Q: What is the target, and how does the starting design sit on it?

A: The target is an anti-sigma factor antagonist from Planctomycetia, possibly one domain of it: MSSYQHFEVSESGDVSIVNFKSDRIMEADMIDELGGELIQLADTDTSKVLLDFSNIAFLSSAALSRLIVMHKHCLANTVSLKLSGMTSDIEKVFTVTRLNTLFDIHAEQAGALASF

The binder is a nanobody, numbered sequentially: QVQLVESGGGVVQTGDSLMLSCTVSGHTFSILAMGWFRQTPRKQREFVAAINTVFDSTIYGNSVKGRFTVSRDNAKNMVYLRMNSLKPEDTAVYFCAVDDNLLDDPSDPNEYSYWGQGTQVTVSS

Modelled complex:
Amino acid sequence: MSSYQHFEVSESGDVSIVNFKSDRIMEADMIDELGGELIQLADTDTSKVLLDFSNIAFLSSAALSRLIVMHKHCLANTVSLKLSGMTSDIEKVFTVTRLNTLFDIHAEQAGALASF
Amino acid sequence: QVQLVESGGGVVQTGDSLMLSCTVSGHTFSILAMGWFRQTPRKQREFVAAINTVFDSTIYGNSVKGRFTVSRDNAKNMVYLRMNSLKPEDTAVYFCAVDDNLLDDPSDPNEYSYWGQGTQVTVSS
């Protein structure tokens, strides 16, 4: 039984879906712990991970850095990583940083799930 | 222990080129930012160049733009500074620095968490 402090994991078929518990990911200790938990998830038996951003109102640059680290880890370990459900404000954060070109981002969870 | 080791410094003449190297070892994190700074005894540490490891985006200090090039080798955890058309005013101790975050302002030395001990570059007239 996997138990994470900063998110819940649900399953849709063989996809592990991450639902964040907080709407704001900005404090340093939280970000370090969250980053470690994301890597821990990617090191399990899962090969498909979907991060659901529908609850997220704010991401700091340090949080974005941890997502980049997760992306690199997933590539190295053949884990398919997709993101979905961003508000327009969160989408702007990814666009201005050019991270929208790095991540596989989908408007809605259903579309992301279908694309695995 | 995280270690940054600069090499390639020395004494050269005006107009010469040098390449500095910085090797990063002992880290358990992904490096997302790499930078070069320089300092003379009476001045604040001056920004020289930076590169991020996600997009290889570079920025340069105004005094070195067009003459210096920053680059990296991810496989070897190295960052380089190629210095062309060196001038006496380039004389300084050169420091490499890295961080595990993308930086809001790569020219701000306070944003970098890890620093080397520096290598001396002296440019004679």

In CDR1, Leu32 rests against target Ser65. In CDR2, Val54 meets target Ile68, and Phe55 meets target Arg98 and Leu99. In CDR3, Asp100, Asn101 and Leu102 hydrogen-bond to the target helix bearing Ser65 and Arg66. All structures and binding outcomes here are computed estimates, never measured.

Q: Binder Phe29 has no steady contact, and Ser30 grazes target Val69. Any binding benefit from Phe29Met with Ser30Tyr?

A: Yes, a predicted benefit, making this the working design. Met29 reaches target His73 and Tyr30 covers Val69, probably burying more surface. Binder Thr53 gains a hydrogen bond to target Lys72, while Asn101 loses its bond to Arg66.

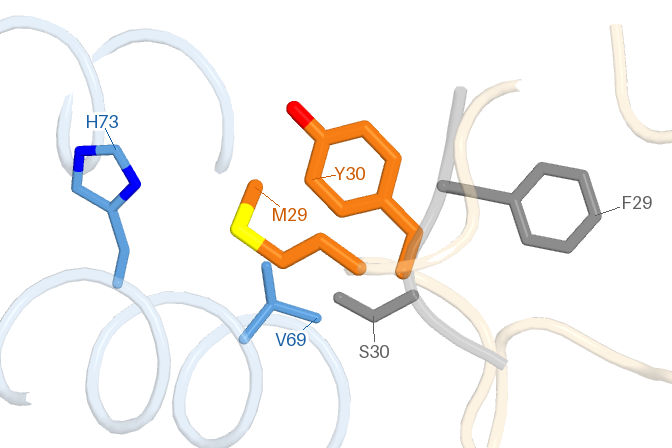
Phe29Met and Ser30Tyr near target Val69 and His73, with old side chains gray, new ones orange and target residues blue. The close-ups each come from a single predicted structure, whose polar contacts are dashed; the description keeps to bonds found in a majority of the models.

Q: Val54 touches target Ile68 and Leu102, and Phe55 touches Arg98. What would you expect from Val54Thr with Phe55Ile?

A: Expect much weaker binding, with no reliable pose. Added polarity at 54 or the missing ring at 55 may be responsible.

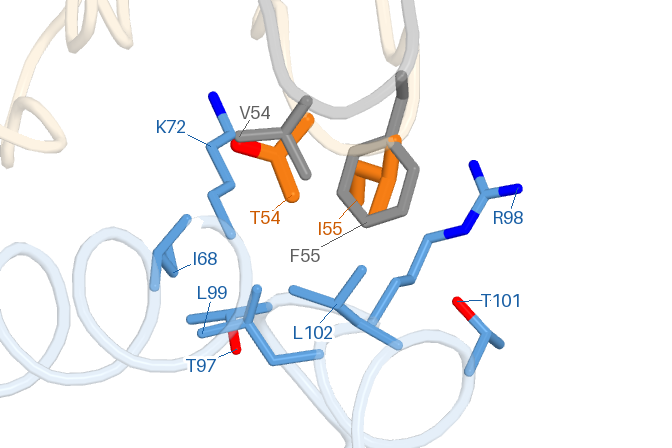
Val54Thr and Phe55Ile near target Ile68 and Arg98.

Q: Binder Leu102 contacts target Ile68 and bonds to Ser65 through its backbone. Would dropping the candidate with Val54Phe and Leu102Gln mean missing a better binder?

A: No, predicted binding falls sharply and the placement becomes uncertain. Both mutations alter nonpolar packing around Ile68.

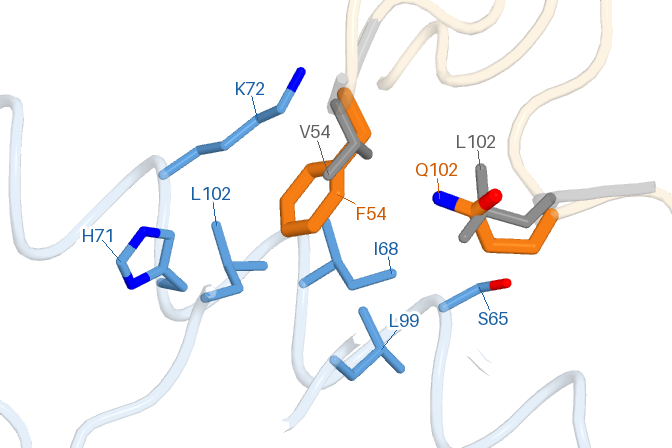
Val54Phe and Leu102Gln near target Ile68, overlaid on the earlier pose.

Q: Leu32 lies against target Ser65 and Ile68, and Asp100's backbone bonds to Arg66. Any benefit from Leu32Pro with Asp100Leu?

A: None. The pair is a large predicted liability, without a dependable pose. Proline may distort CDR1, and leucine removes a charge near Arg66.

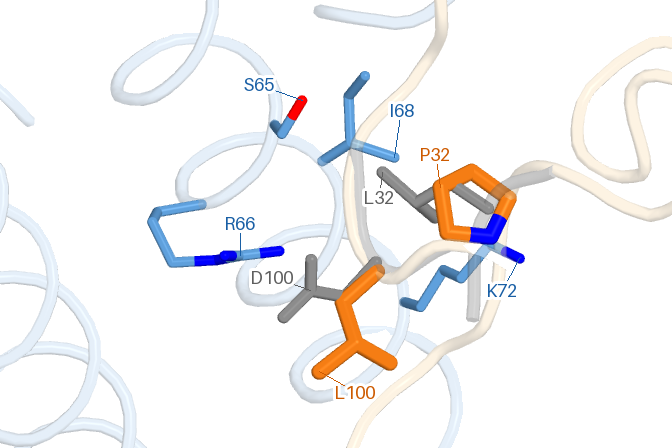
Leu32Pro and Asp100Leu near target Ser65 and Arg66, overlaid on the earlier pose.

Q: Phe55 leans on target Arg98, and Ser57 hydrogen-bonds to it. What should Phe55Tyr with Ser57Lys do?

A: Expect far weaker binding and no clear docking. Lysine plausibly repels the positively charged arginine.

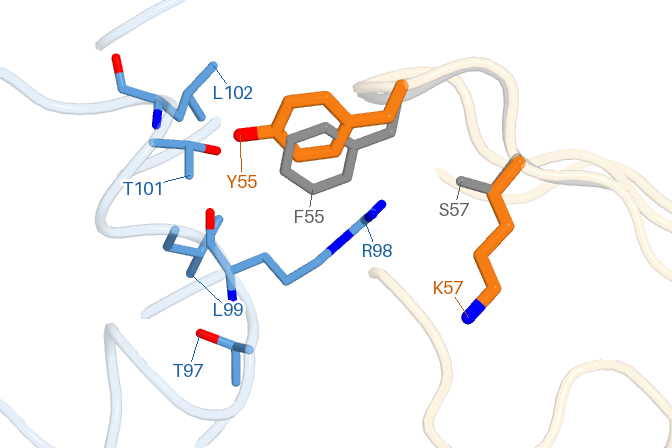
Phe55Tyr and Ser57Lys near target Arg98, overlaid on the earlier pose.

Q: Would skipping Phe55Tyr with Leu102Pro, at those Arg98 and Ser65 contacts, cost a better binder?

A: No, modelled binding is far worse, with no settled pose. Proline could bend the backbone that holds target Ser65, though tyrosine may contribute.

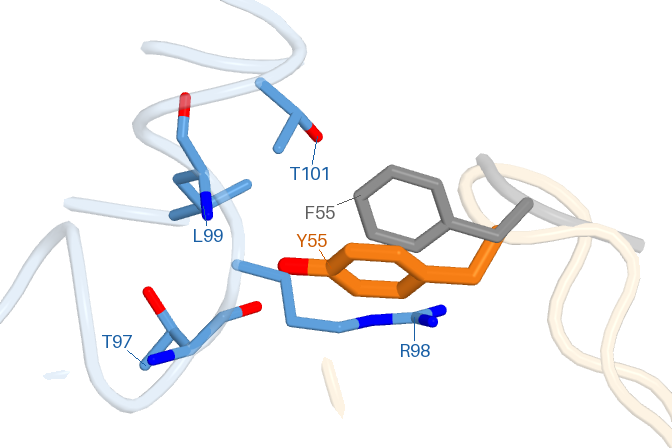
Phe55Tyr near target Arg98 and Leu99, overlaid on the earlier pose.

Q: Ser57 bonds to target Arg98, and Asn101 to Ser65. Any gain from Ser57Arg with Asn101Gly?

A: None. Predicted binding drops steeply, and no convincing complex emerges. A positive charge again faces Arg98, and glycine has no side chain to offer Ser65.

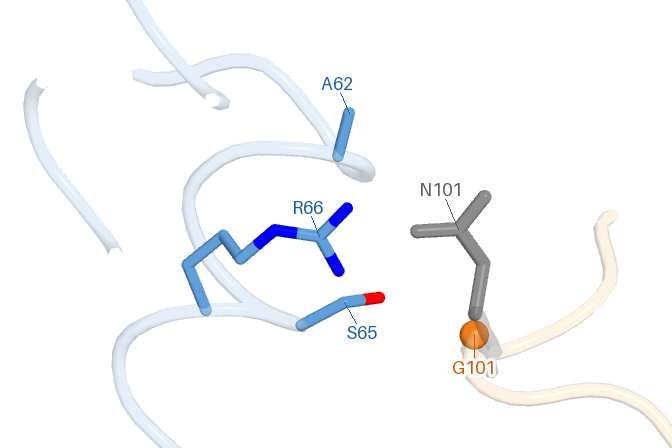
Asn101Gly near target Ala62, Ser65 and Arg66.

Q: Neither Leu103 nor Pro106 steadily touches the target. What would you expect from Leu103Phe with Pro106Arg?

A: Expect stronger binding, probably, so both carry forward. Phe103 settles against target Ser61, Leu64, Thr97 and Leu99, while Arg106 makes no lasting contact. A ring filling this partly hydrophobic patch is the likelier cause. Binder Asn101 also gains a bond to target Ser61.

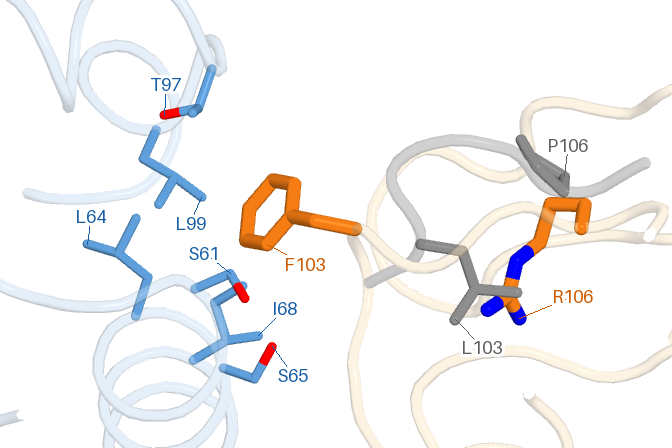
Leu103Phe and Pro106Arg, with target Ser61, Leu64, Thr97 and Leu99.

Q: Ser57 now only brushes target Arg98, and Asp104 has no steady partner. Would omitting Ser57Asp with Asp104Asn mean missing a better binder?

A: Yes, it is predicted to bind better and becomes the working design. Asp57 forms a salt bridge with Arg98, while Asn104 stays unengaged. Charge pairing would also fit the losses with lysine and arginine at 57.

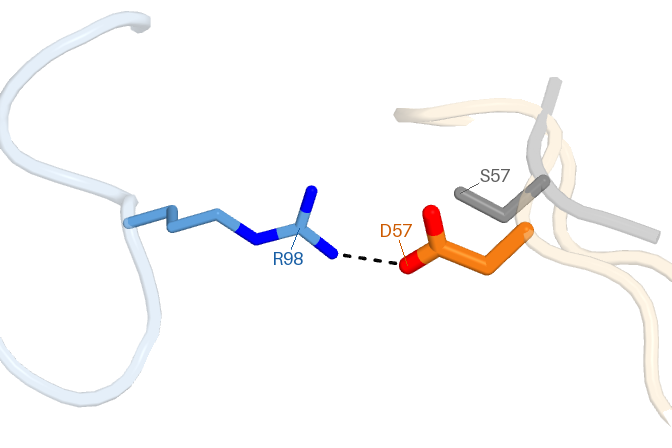
Ser57Asp near target Arg98.

Q: Met29 touches target His73 and bonds to Lys72 through its backbone, while binder Leu102 still holds Ser65 and Ile68. Any benefit from Met29Gln with Leu102Phe?

A: None, it's a predicted liability. Phe102 keeps leucine's contacts, but Gln29 only skims target Val69 and Lys72, so lost packing at 29 seems the likelier cause.

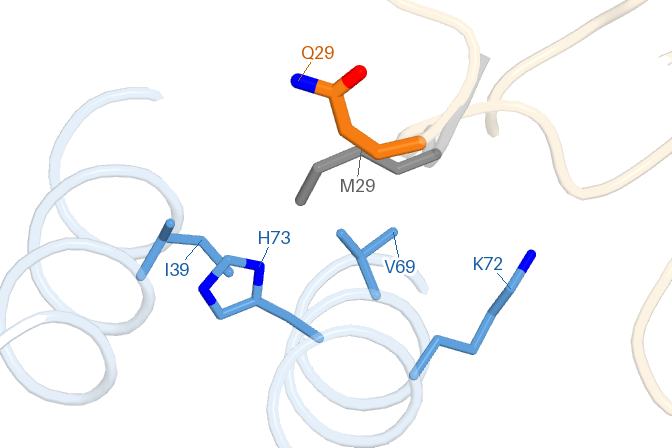
Met29Gln near target Val69, Lys72 and His73.

Q: Ile31 grazes target Lys72, and Asn101 bonds to Ser61 and Ser65. What should Ile31Met with Asn101Asp do?

A: Expect much weaker binding. Met31 remains peripheral, and Asp101 keeps only the Ser65 bond. Asparagine's amide can donate hydrogen bonds where aspartate's carboxylate cannot, which may matter here.

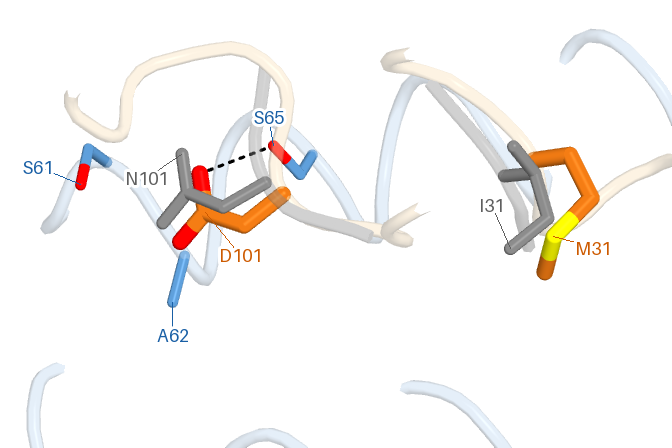
Ile31Met and Asn101Asp, with target Ser61 and Ser65.

Q: Val54 sits on target Ile68, and Phe55 on Arg98. Would discarding Val54Phe with Phe55Tyr sacrifice a better binder?

A: No, computed binding declines greatly. Phe54 spreads across target Ile68, His71 and Lys72, but Tyr55 barely reaches Arg98, and binder Met29 and Leu102 lose packing. The extra bulk may displace the loops.

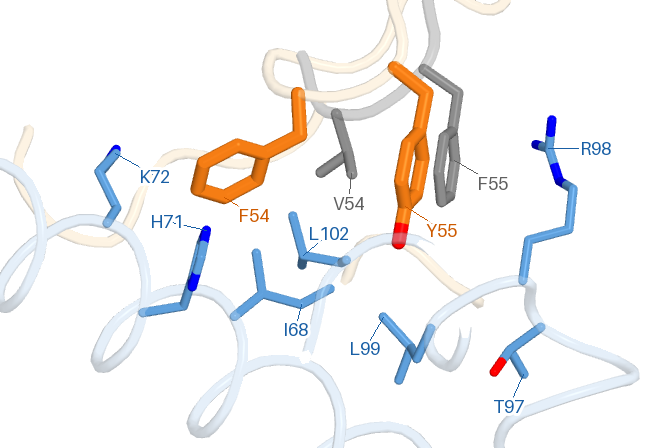
Val54Phe and Phe55Tyr near target Ile68, His71, Lys72 and Arg98.

Q: Asp100 now has a salt bridge with target Arg66, and Tyr112 has no steady contact. Any benefit from Asp100Glu with Tyr112Trp?

A: Yes, a predicted benefit, and both join the working design. Yet Glu100 loses the bridge and merely grazes target Ser65, while Trp112 finds no stable partner. Binder Thr53 regains its bond to target Lys72 as Met29 loses its own. The contacts don't explain the gain.

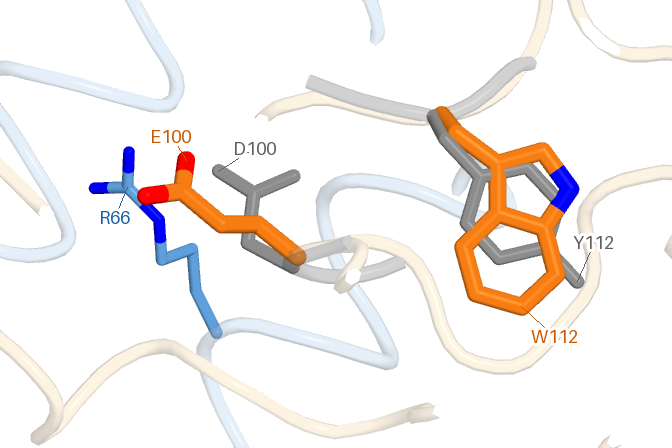
Asp100Glu and Tyr112Trp, with target Arg66.

Q: Met29 now rests on target Ile39, and Leu32 on Ser65, Ile68 and Val69. What would you expect from Met29Phe with Leu32Asn?

A: Expect far weaker binding. Phe29 lies against target Val69, Lys72 and His73, and Asn32 bonds to Lys72. These probably cannot replace leucine's hydrophobic fit on the helix.

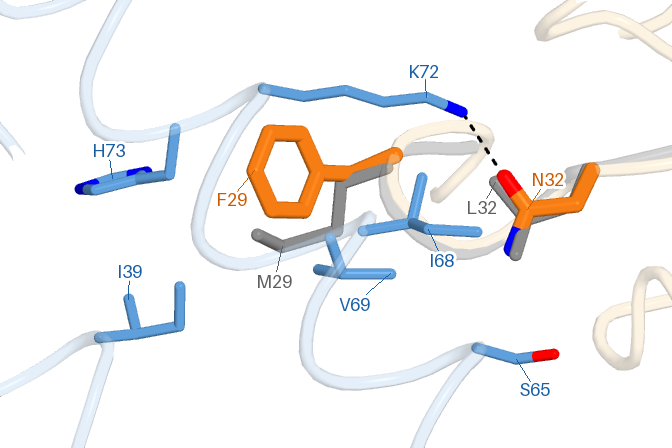
Met29Phe and Leu32Asn near target Ile68, Val69 and Lys72.

Q: Leu32 holds that helix, and Val54 touches target Leu102. Would dropping Leu32Gln with Val54Pro mean missing a better binder?

A: No, predicted binding collapses, leaving no trustworthy pose. Glutamine puts a polar group against a greasy surface, and proline may reshape CDR2.

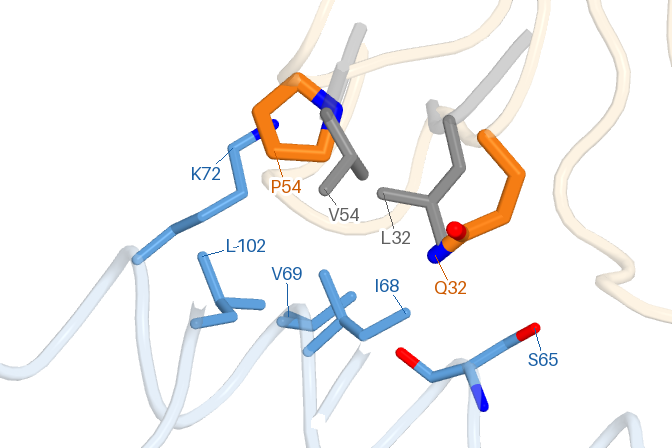
Leu32Gln and Val54Pro near target Ile68 and Leu102, overlaid on the earlier pose.

Q: With Met29 on target Ile39 and Phe55 on Arg98, any gain from Met29Trp with Phe55Tyr?

A: None, binding is predicted to weaken. Tyr55 stays against Arg98 and bonds to its backbone, but Trp29 only brushes target Val69. The large, rigid ring may fit less well than flexible methionine.

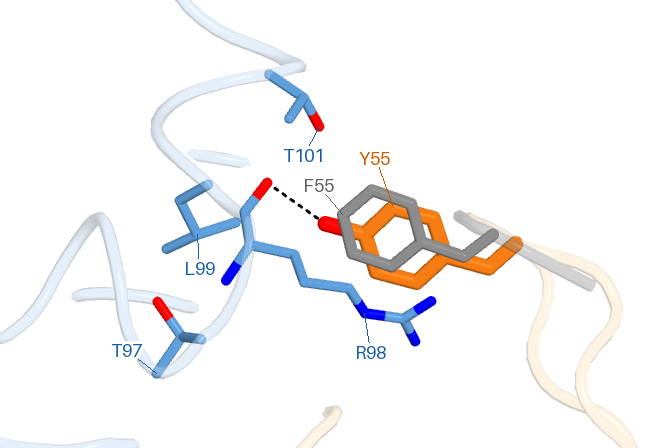
Phe55Tyr near target Arg98.

Q: Phe55 covers target Arg98, and binder Leu102's backbone bonds to Ser65. What should Phe55Ser with Leu102Arg do?

A: Expect much weaker binding, with the pose unresolved. Serine gives up the ring, and arginine brings charge near hydrophobic target Ile68; either could be costly.

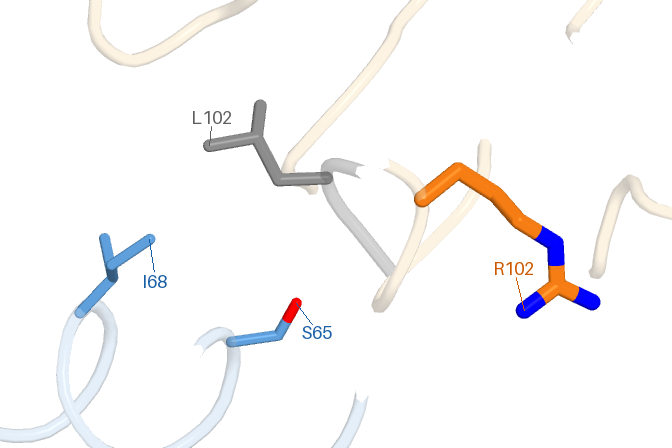
Leu102Arg near target Ser65 and Ile68, overlaid on the earlier pose.

Q: Phe103 touches target Ser61, Leu64 and Thr97, and Phe55 touches Arg98. Would skipping Phe55Ser with Phe103Leu cost a better binder?

A: No, modelled binding is far poorer, without a credible placement. Earlier designs dock with Leu103, which casts suspicion on Ser55, though both rings disappear together.

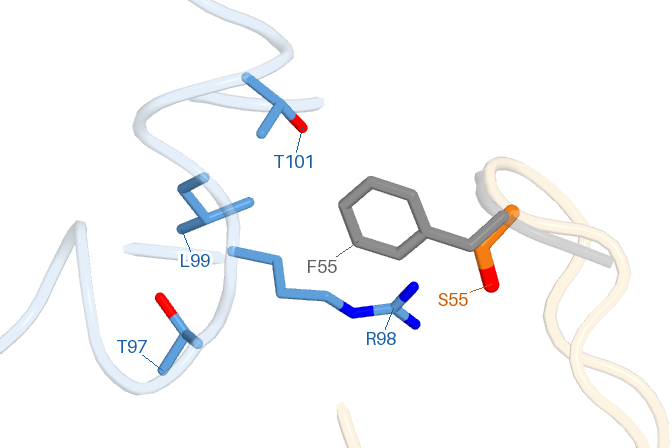
Phe55Ser near target Arg98 and Leu99, overlaid on the earlier pose.

Q: Which design is best overall?

A: The one carrying Phe29Met, Ser30Tyr, Ser57Asp, Asp100Glu, Leu103Phe, Asp104Asn, Pro106Arg and Tyr112Trp. It has a confidently modelled interface and is predicted to bind far better than the start: QVQLVESGGGVVQTGDSLMLSCTVSGHTMYILAMGWFRQTPRKQREFVAAINTVFDDTIYGNSVKGRFTVSRDNAKNMVYLRMNSLKPEDTAVYFCAVDENLFNDRSDPNEWSYWGQGTQVTVSS

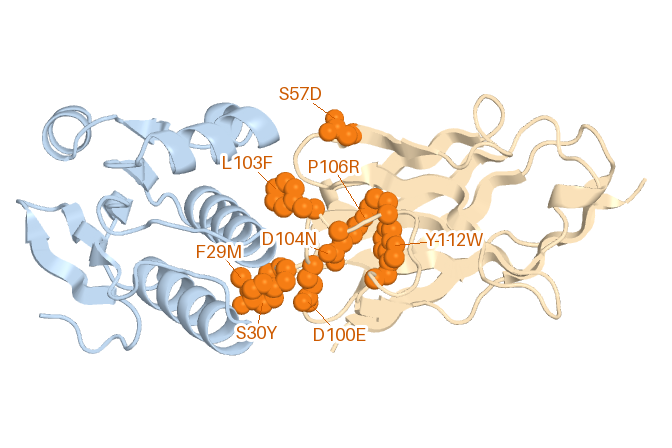
The final complex, with the target pale blue, the binder pale orange and mutated side chains as orange spheres.

Q: What does this target want from a binder?

A: Mutations come in pairs, so individual preferences are inferences. The predictions favor nonpolar packing on the target's helices: binder Met29 on Ile39, Tyr30 on Arg66 and Val69, Leu32 on Ser65, Ile68 and Val69, compact Val54 on target Leu102, and Phe103 on Ser61, Leu64 and Thr97.

Target Arg98 appears to want a ring, Phe55, and a negative charge, Asp57. Hydrogen bonds complete the fit, from binder Thr53 to target Lys72, Asn101 to Ser61 and Ser65, and binder Leu102's backbone to Ser65.

The predictions disfavor candidates with positive charge at binder position 57, polar residues or proline at 32, 54 or 102, a bulky ring at 54, or replacements for Met29, Phe55 or Asn101.